# Mutating a minibinder against HapK

The target was the REDY-like protein HapK from Actinomycetes.

Target sequence: MLRAVFVRTLKAGVTYEQFMEAWVPEDVDDYPAKVSVSRNAADDRQVITILELDMSVAEFEDKRTALTRPDALERLAEIVDTTELAGLYEDVFGNKDL

Starting binder sequence: SNEEGLAEIAAIIKAMLPDISDNMIKEMLFFFIVFPYTEDLAEDLREYTAENPNLSIAELSRAMLELYDRILERKRAQ

Here is the predicted structure of the unmutated complex.
């Protein structure tokens, strides 16, 4: 199980609803990842997006085109101030269902 | 090296999109950070952008994905 993790600070005045409109996949049922979006409880301009990917790193190389959303990147460029983190992580431990 | 390839790709993106933020370059590169053929991609992307000078973020991102797919096909056929 891989997790793609993005931590982003939105431009001043941008709401999380506007972020969701820019980010949401056009065909969410066919998107090959389980997605969560959360707001920082202490900073309403910061959002975290986590993609749960049931694949290996080698499979990720082959499937990146289905996961990449060029039109969403273009929309995000208008509303994101900084991207503090963009990383790919492999699961190593969970005490309950992840 | 992979790191040199990524740096070259970042420079091409910035030249093509001078107003692009560093965070958007980082997000565009995310899908290539663990892959081996970033120098090949940089070479192909340089040629592509010379022939296609007016690309949006979406068009450039799509071109990078398509060019990398062609590189993978060539490498796997060898």
């Amino acid at each position: 199980m891989l997790r793609a993790v993005f931590v982003r600070t939105l431009k001043a005045g941008v709401t999380y609803e506007q972020f969701m409109e820019a980010w949401v996949p056009e065909d969410v049922d066919d998107y090959p990842a389980k997605v969560s979006v959360s707001r920082n409880a202490a900073d309403d301009r910061q959002v975290i997006t986590i993609l749960e990917l049931d694949m290996s790193v080698a499979e990720f190389e082959d499937k990146r085109t289905a996961l990449t959303r060029p039109d969403a990147l273009e929309r995000l460029a208008e509303i994101v101030d900084t991207t503090e983190l963009a990383g790919l992580y492999e699961d190593v431990f969970g005490n309950k269902d992840l | 090296s992979n790191e040199e390839g990524l740096a070259e790709i970042a420079a091409i993106i910035k030249a093509m999109l001078p107003d692009i933020s560093d965070n958007m370059i980082k997000e565009m590169l995310f899908f290539f950070i663990v892959f081996p053929y970033t120098e090949d991609l940089a070479e192909d992307l340089r040629e592509y952008t010379a022939e296609n000078p007016n690309l949006s973020i979406a068009e450039l991102s799509r071109a990078m994905l398509e060019l990398y797919d062609r590189i993978l096909e060539r490498k796997r056929a060898q």

All structures and binding outcomes here were computed, with no experimental measurement behind them.

## 1. Histidine in place of Ile57

Compared with the starting binder, the mutant with histidine in place of Ile57 was predicted to bind more weakly. From helix 4, both side chains lay against the target's Leu73 and Glu74. In the mutant, however, binder Ser56 lost its hydrogen bond to Glu74, and binder Met24 traded Leu73 for target Val80. A flat, polar ring probably fitted less well than a branched hydrocarbon and disturbed its neighbours. The starting binder remained the working design.

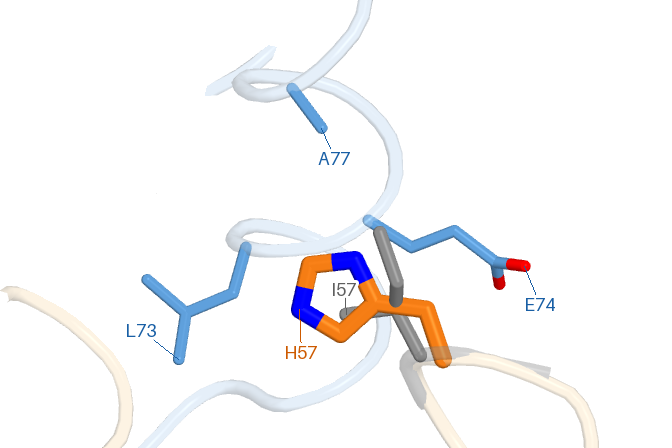
Histidine (orange) in place of Ile57 (gray), with target Leu73, Glu74 and Ala77 (blue). Here and below, any dashes link polar atoms that lie close in one sampled model; a bond that most other predictions lack is treated as absent in the text.

## 2. Glutamate in place of Arg62, phenylalanine in place of Leu65

With glutamate in place of Arg62 and phenylalanine in place of Leu65, both in helix 4, predicted affinity held steady. The glutamate still rested on target Pro70, but the salt bridge to target Asp71 was gone. The phenylalanine kept leucine's contacts with target Arg64 and Thr68 and also reached Thr65. A loss and a gain may have cancelled, or neither mattered much. Neither mutation was kept.

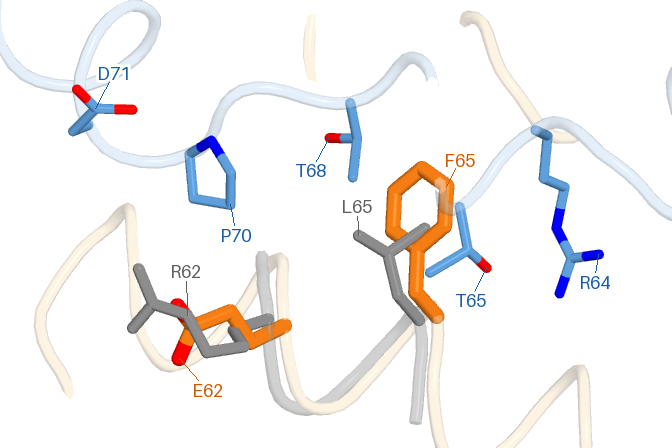
Glutamate in place of Arg62 and phenylalanine in place of Leu65, with target Arg64, Thr65, Thr68, Pro70 and Asp71.

## 3. Tyrosine in place of Asp69

Here tyrosine in place of Asp69 lowered predicted binding. The aspartate, in helix 4, had formed a salt bridge with target Arg64. Tyrosine only grazed the target helix from Glu61 to Thr65, and binder Leu65 also lost its packing against Arg64. The likely cost was exchanging a charge pair for a large neutral ring that found nowhere to settle. Asp69 stayed.

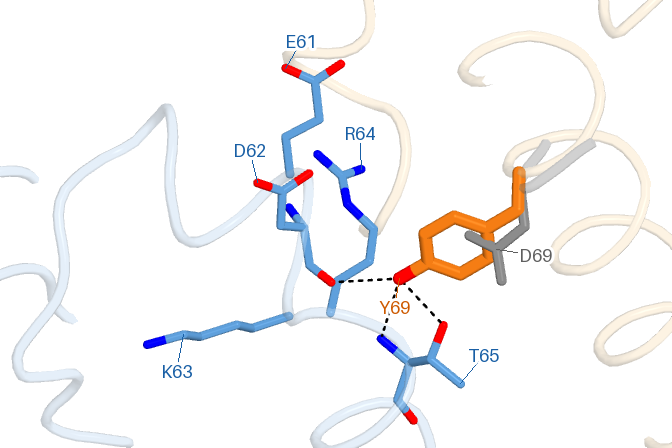
Tyrosine in place of Asp69, with the target stretch from Glu61 to Thr65.

## 4. Tryptophan in place of Arg62

With tryptophan in place of Arg62, the modelled association seemed to hold. Like the earlier glutamate, tryptophan kept the contact with target Pro70 and gave up the salt bridge to target Asp71. Because this mutation came alone, it was cleaner evidence that the bridge contributed little, as is common for charge pairs that compete with water. The working design was unchanged.

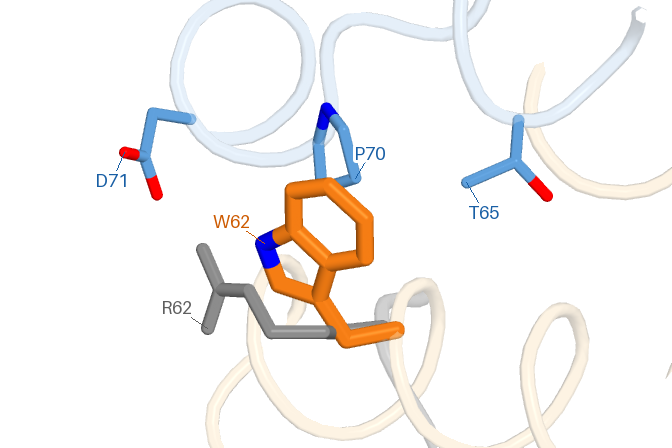
Tryptophan in place of Arg62, with target Thr65, Pro70 and Asp71.

## 5. Proline in place of Phe31

Introducing proline in place of Phe31 raised the binder's predicted affinity. In the loop after helix 2, phenylalanine had leaned on target Phe60, Leu67 and Thr68. Proline kept Thr68, left the other two and met target Arg64. Binder Leu65 shifted its packing from Arg64 to target Thr65, with which binder Asp69 gained a hydrogen bond. Proline restricts the backbone, so it may have seated the loop better against the target helix. This mutant became the working design.

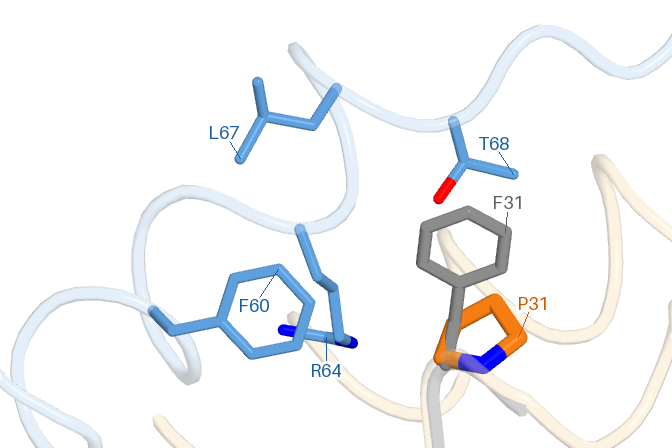
Proline in place of Phe31, with target Phe60, Arg64, Leu67 and Thr68.

## 6. Tyrosine in place of Met28, glutamine in place of Tyr68

Against the working design, the mutant with tyrosine in place of Met28 and glutamine in place of Tyr68 was predicted to be a far weaker binder. In helix 2, the new tyrosine pressed on target Leu73, which methionine had only brushed. In helix 4, glutamine lost Tyr68's packing and hydrogen bond with target Glu61 and bonded to target Arg64 instead.

The binder's loop gained contacts, but its Phe35 left target Phe60, and binder Asn23 lost its hydrogen bond to target Thr83. Extra bulk at position 28 may have displaced helix 2, although neither mutation was tested alone. Both were discarded.

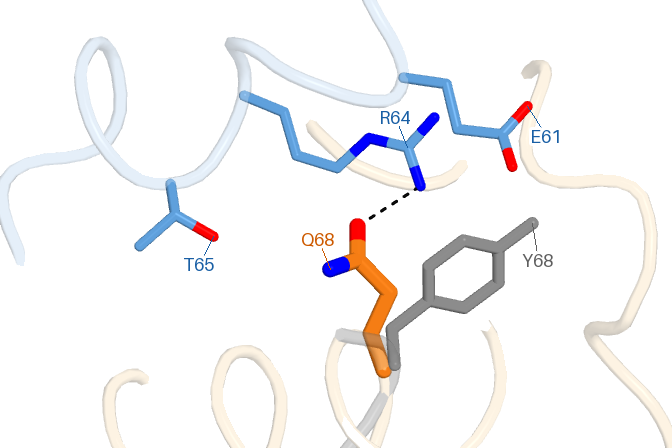
Glutamine in place of Tyr68, with target Glu61, Arg64 and Thr65.

## 7. Isoleucine in place of Met24

With isoleucine in place of Met24, computed affinity stayed about level. Either residue reached from helix 2 to target Leu73 and Ala77, suggesting that this nonpolar patch accepted more than one hydrophobic shape. Binder Met28 moved against Leu73 and binder Ile57 gained a backbone hydrogen bond to target Glu74, without evident benefit. Met24 was retained.

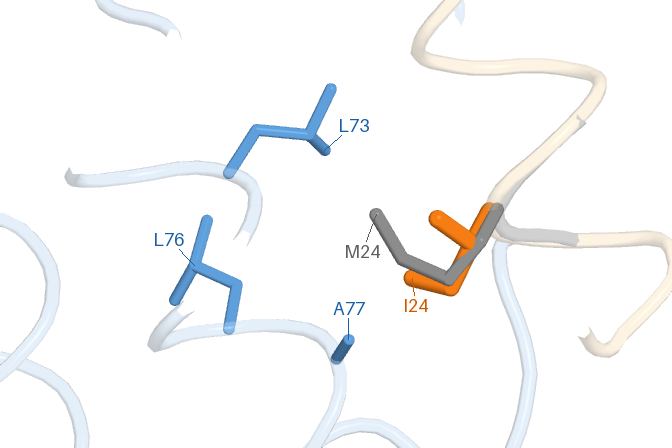
Isoleucine in place of Met24, with target Leu73, Leu76 and Ala77.

## 8. Alanine in place of Tyr68

Here alanine in place of Tyr68 raised predicted binding. Tyrosine had lain against target Glu61 and Arg64 and hydrogen-bonded to Glu61, whereas alanine scarcely reached Arg64. The gains appeared in the loop, where binder Val34 settled on target Val57, Phe60 and Leu88 as binder Phe35 withdrew from Phe60 and Glu61.

Removing the ring plausibly let the loop fit this hydrophobic surface better. Glutamine had also removed it, but was larger than alanine and came with a second mutation. Ala68 joined the working design.

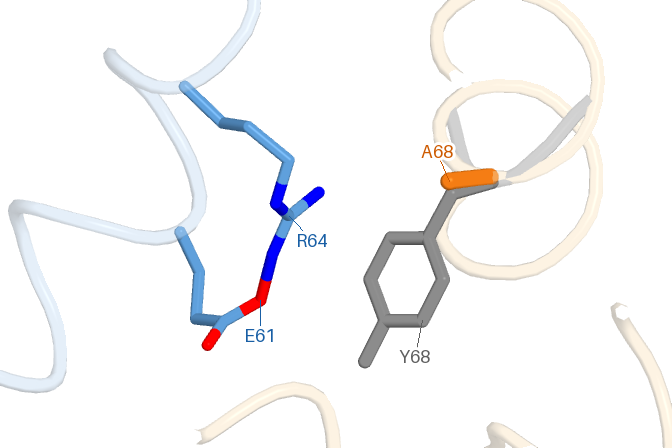
Alanine in place of Tyr68, with target Glu61 and Arg64.

## 9. Valine in place of Pro36

With valine in place of Pro36, the predicted association appeared unchanged. Both residues sat in the loop, only just touching target Glu61, and no other contacts changed. Proline's backbone restraint was apparently not needed here, but valine offered nothing more, so Pro36 stayed.

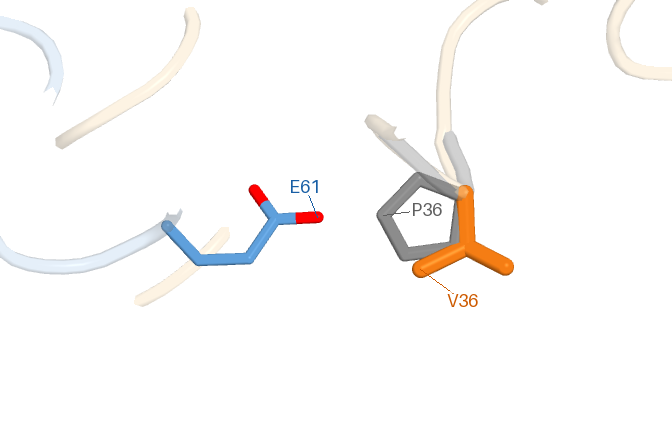
Valine in place of Pro36, with target Glu61.

## 10. Serines in place of Asn23 and Phe35

Introducing serines in place of Asn23 and Phe35 raised computed affinity. In helix 2, Ser23 kept asparagine's contacts with Thr82 and Thr83 on a target strand, but its hydrogen bond now went to the backbone of Thr83. In the loop, Phe35 had rested on target Arg64, which Ser35 hardly reached. Binder Phe30 took over from Val34 against target Phe60.

A shorter hydrogen-bonding residue may have suited the strand, or losing a bulky ring may have eased the loop's fit. The paired mutant could not separate these explanations. Both serines were carried forward.

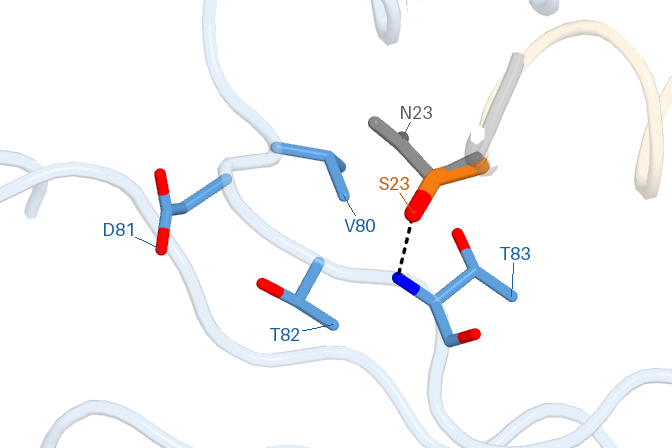
Serine in place of Asn23, with target Val80, Asp81, Thr82 and Thr83.

## 11. Leucine in place of Ile33

Beside the working design, the mutant with leucine in place of Ile33 was predicted to be about as good a binder. Both isomers skimmed target Ala86, Gly87 and Leu88 from the loop. Moving a branch point probably meant little in a side chain so lightly engaged, and Ile33 was kept.

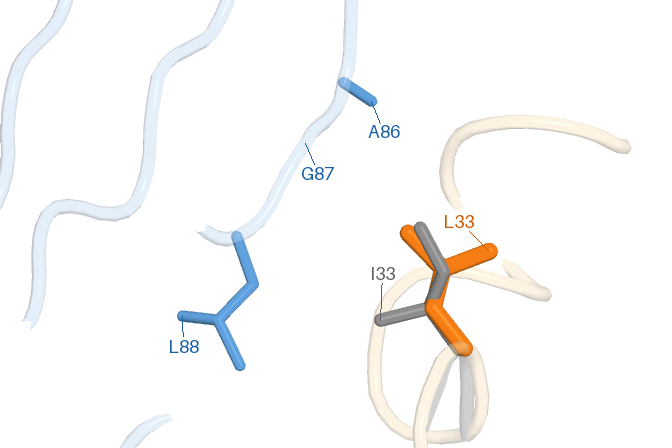
Leucine in place of Ile33, with target Ala86, Gly87 and Leu88.

## 12. Tryptophan in place of Pro31

With tryptophan in place of Pro31, modelled affinity held steady. Tryptophan preserved the contacts with target Arg64 and Thr68 and added Phe60 and Leu67. Small size therefore seemed an unlikely explanation for proline's earlier advantage, although the surrounding binder had since changed. Both residues reached Arg64, unlike the original phenylalanine, and tryptophan's wider packing may have offset lost rigidity. Pro31 remained.

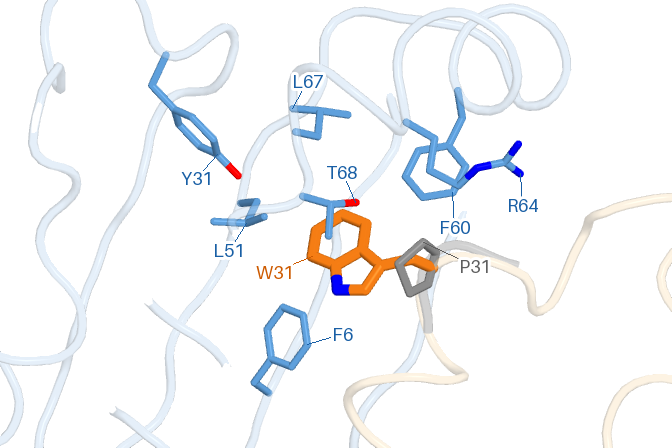
Tryptophan in place of Pro31, with target residues including Phe60, Arg64, Leu67 and Thr68.

## 13. Arginine in place of Leu72

Here arginine in place of Leu72 kept predicted binding steady. From helix 4, leucine had simply rested on target Glu61. Arginine kept that contact, hydrogen-bonded to Glu61's backbone and formed a salt bridge with target Asp62, while binder Asp69 paired with target Arg64. However, the new positive charge also lay near Arg64. Repulsion and the cost of shedding water may have consumed the gains. Leu72 stayed.

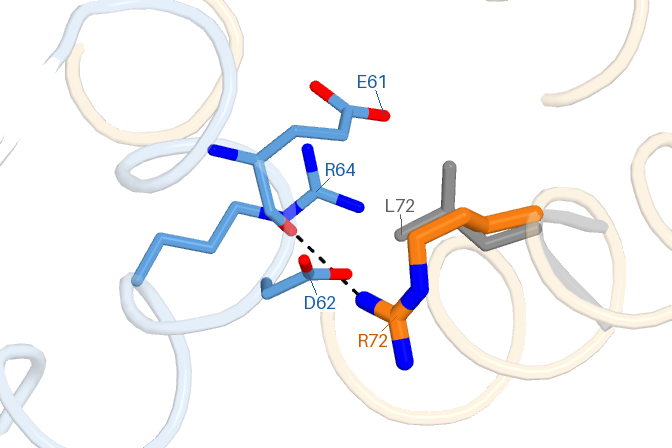
Arginine in place of Leu72, with target Glu61, Asp62 and Arg64.

## 14. Arginine in place of Glu27

With arginine in place of Glu27, the predicted association seemed to deteriorate sharply. The glutamate, in helix 2, had formed a salt bridge with target Arg8 and both touched and hydrogen-bonded to target Thr83. The mutant could not be placed reliably on the target, so its contacts were unknown. A long, positive side chain facing Arg8 would plausibly turn attraction into repulsion. The mutation was dropped.

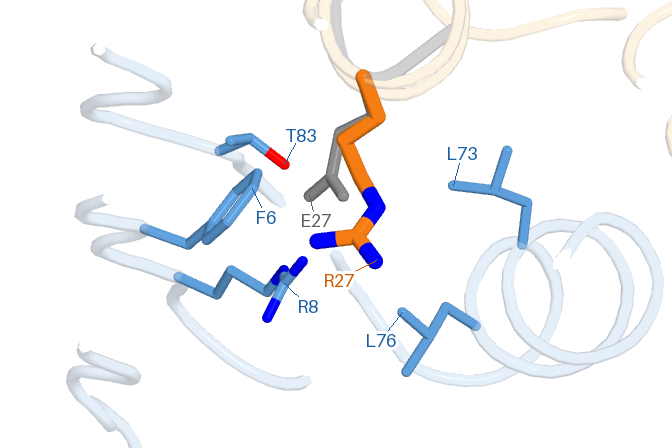
Arginine in place of Glu27, overlaid on the working design's pose, with target Phe6, Arg8, Leu73, Leu76 and Thr83.

## 15. Threonine in place of Glu27

Introducing threonine in place of Glu27 lowered predicted affinity. Short and neutral, threonine made only glancing contact with target Arg8, Leu73 and Thr83. Glutamate's salt bridge and hydrogen bond disappeared, and a new bond from binder Ser23 to Thr83 did not compensate. Read alongside the arginine mutant, this suggested that removing the negative charge was costly and reversing it costlier still. Glu27 was retained.

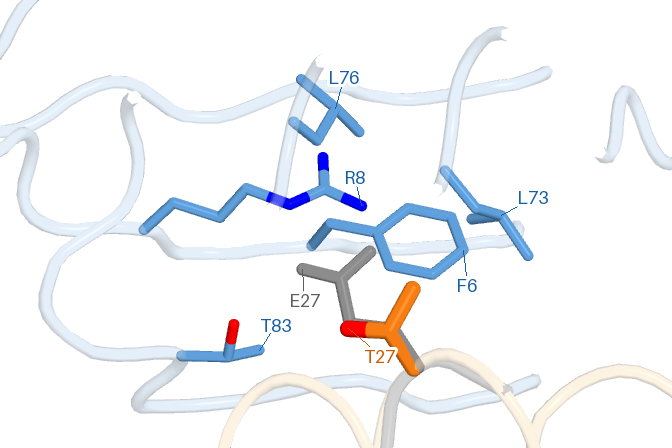
Threonine in place of Glu27, with target Phe6, Arg8, Leu73, Leu76 and Thr83.

## 16. Glutamate in place of Ser35, alanine in place of Arg62

Compared with the working design, the mutant with glutamate in place of Ser35 and alanine in place of Arg62 was expected to bind about equally well. Glutamate formed a salt bridge with target Arg64, which serine had hardly touched. Alanine stayed on target Pro70 but lost the bridge to target Asp71. Binder Asp69 and Arg76 also gained bridges to target Arg64 and Glu61, respectively. Since Arg62 had seemed dispensable, the contacts did not explain the lack of improvement. Neither mutation was kept.

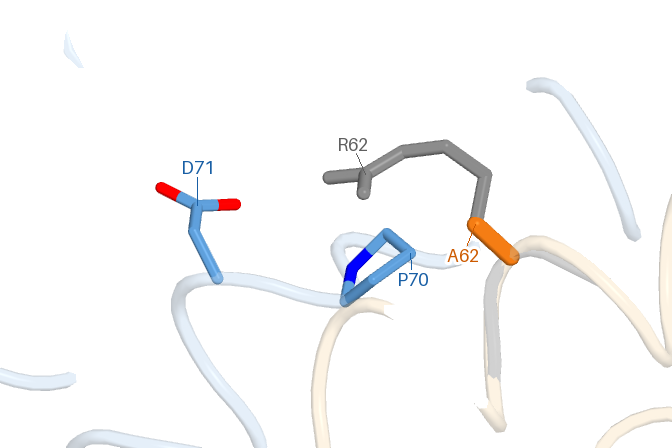
Alanine in place of Arg62, with target Pro70 and Asp71.

## The final design and the target's preferences

The best design carried Ser23, Pro31, Ser35 and Ala68. It was predicted to bind far better than the starting binder, through a confidently modelled interface.

Final sequence: SNEEGLAEIAAIIKAMLPDISDSMIKEMLFPFIVSPYTEDLAEDLREYTAENPNLSIAELSRAMLELADRILERKRAQ

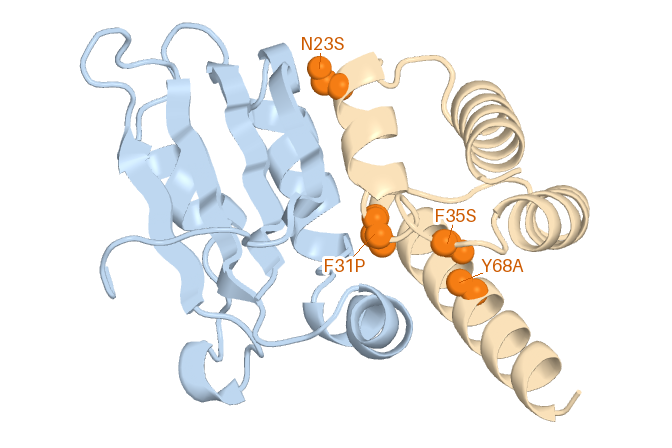
The final complex, with the target pale blue, the binder pale orange and side chains that differ from the start as orange spheres.

Along binder helix 2, the predictions most clearly favored glutamate at 27, facing target Arg8 and Thr83. Hydrophobic methionine or isoleucine served at 24. Binder Phe30 spread across target Ala4, Phe6, Phe60 and Ala86 to Leu88, and binder Lys26 bonded to the backbone of Thr83, though neither was varied. Serines at 23 and 35 were favored as a pair.

In the binder's loop, the predictions favored proline or tryptophan at 31 against target Arg64 and Thr68, while binder Val34 covered target Val57 and Leu88. In helix 4, they favored hydrophobic isoleucine at 57, a small alanine at 68 and aspartate at 69. Binder positions 33, 36, 62 and 72 tolerated the replacements tried, and extra salt bridges did not reliably help.

The predictions argued against a positive or short neutral residue at binder position 27, histidine at 57, tyrosine at 69, and tyrosine at 28 combined with glutamine at 68.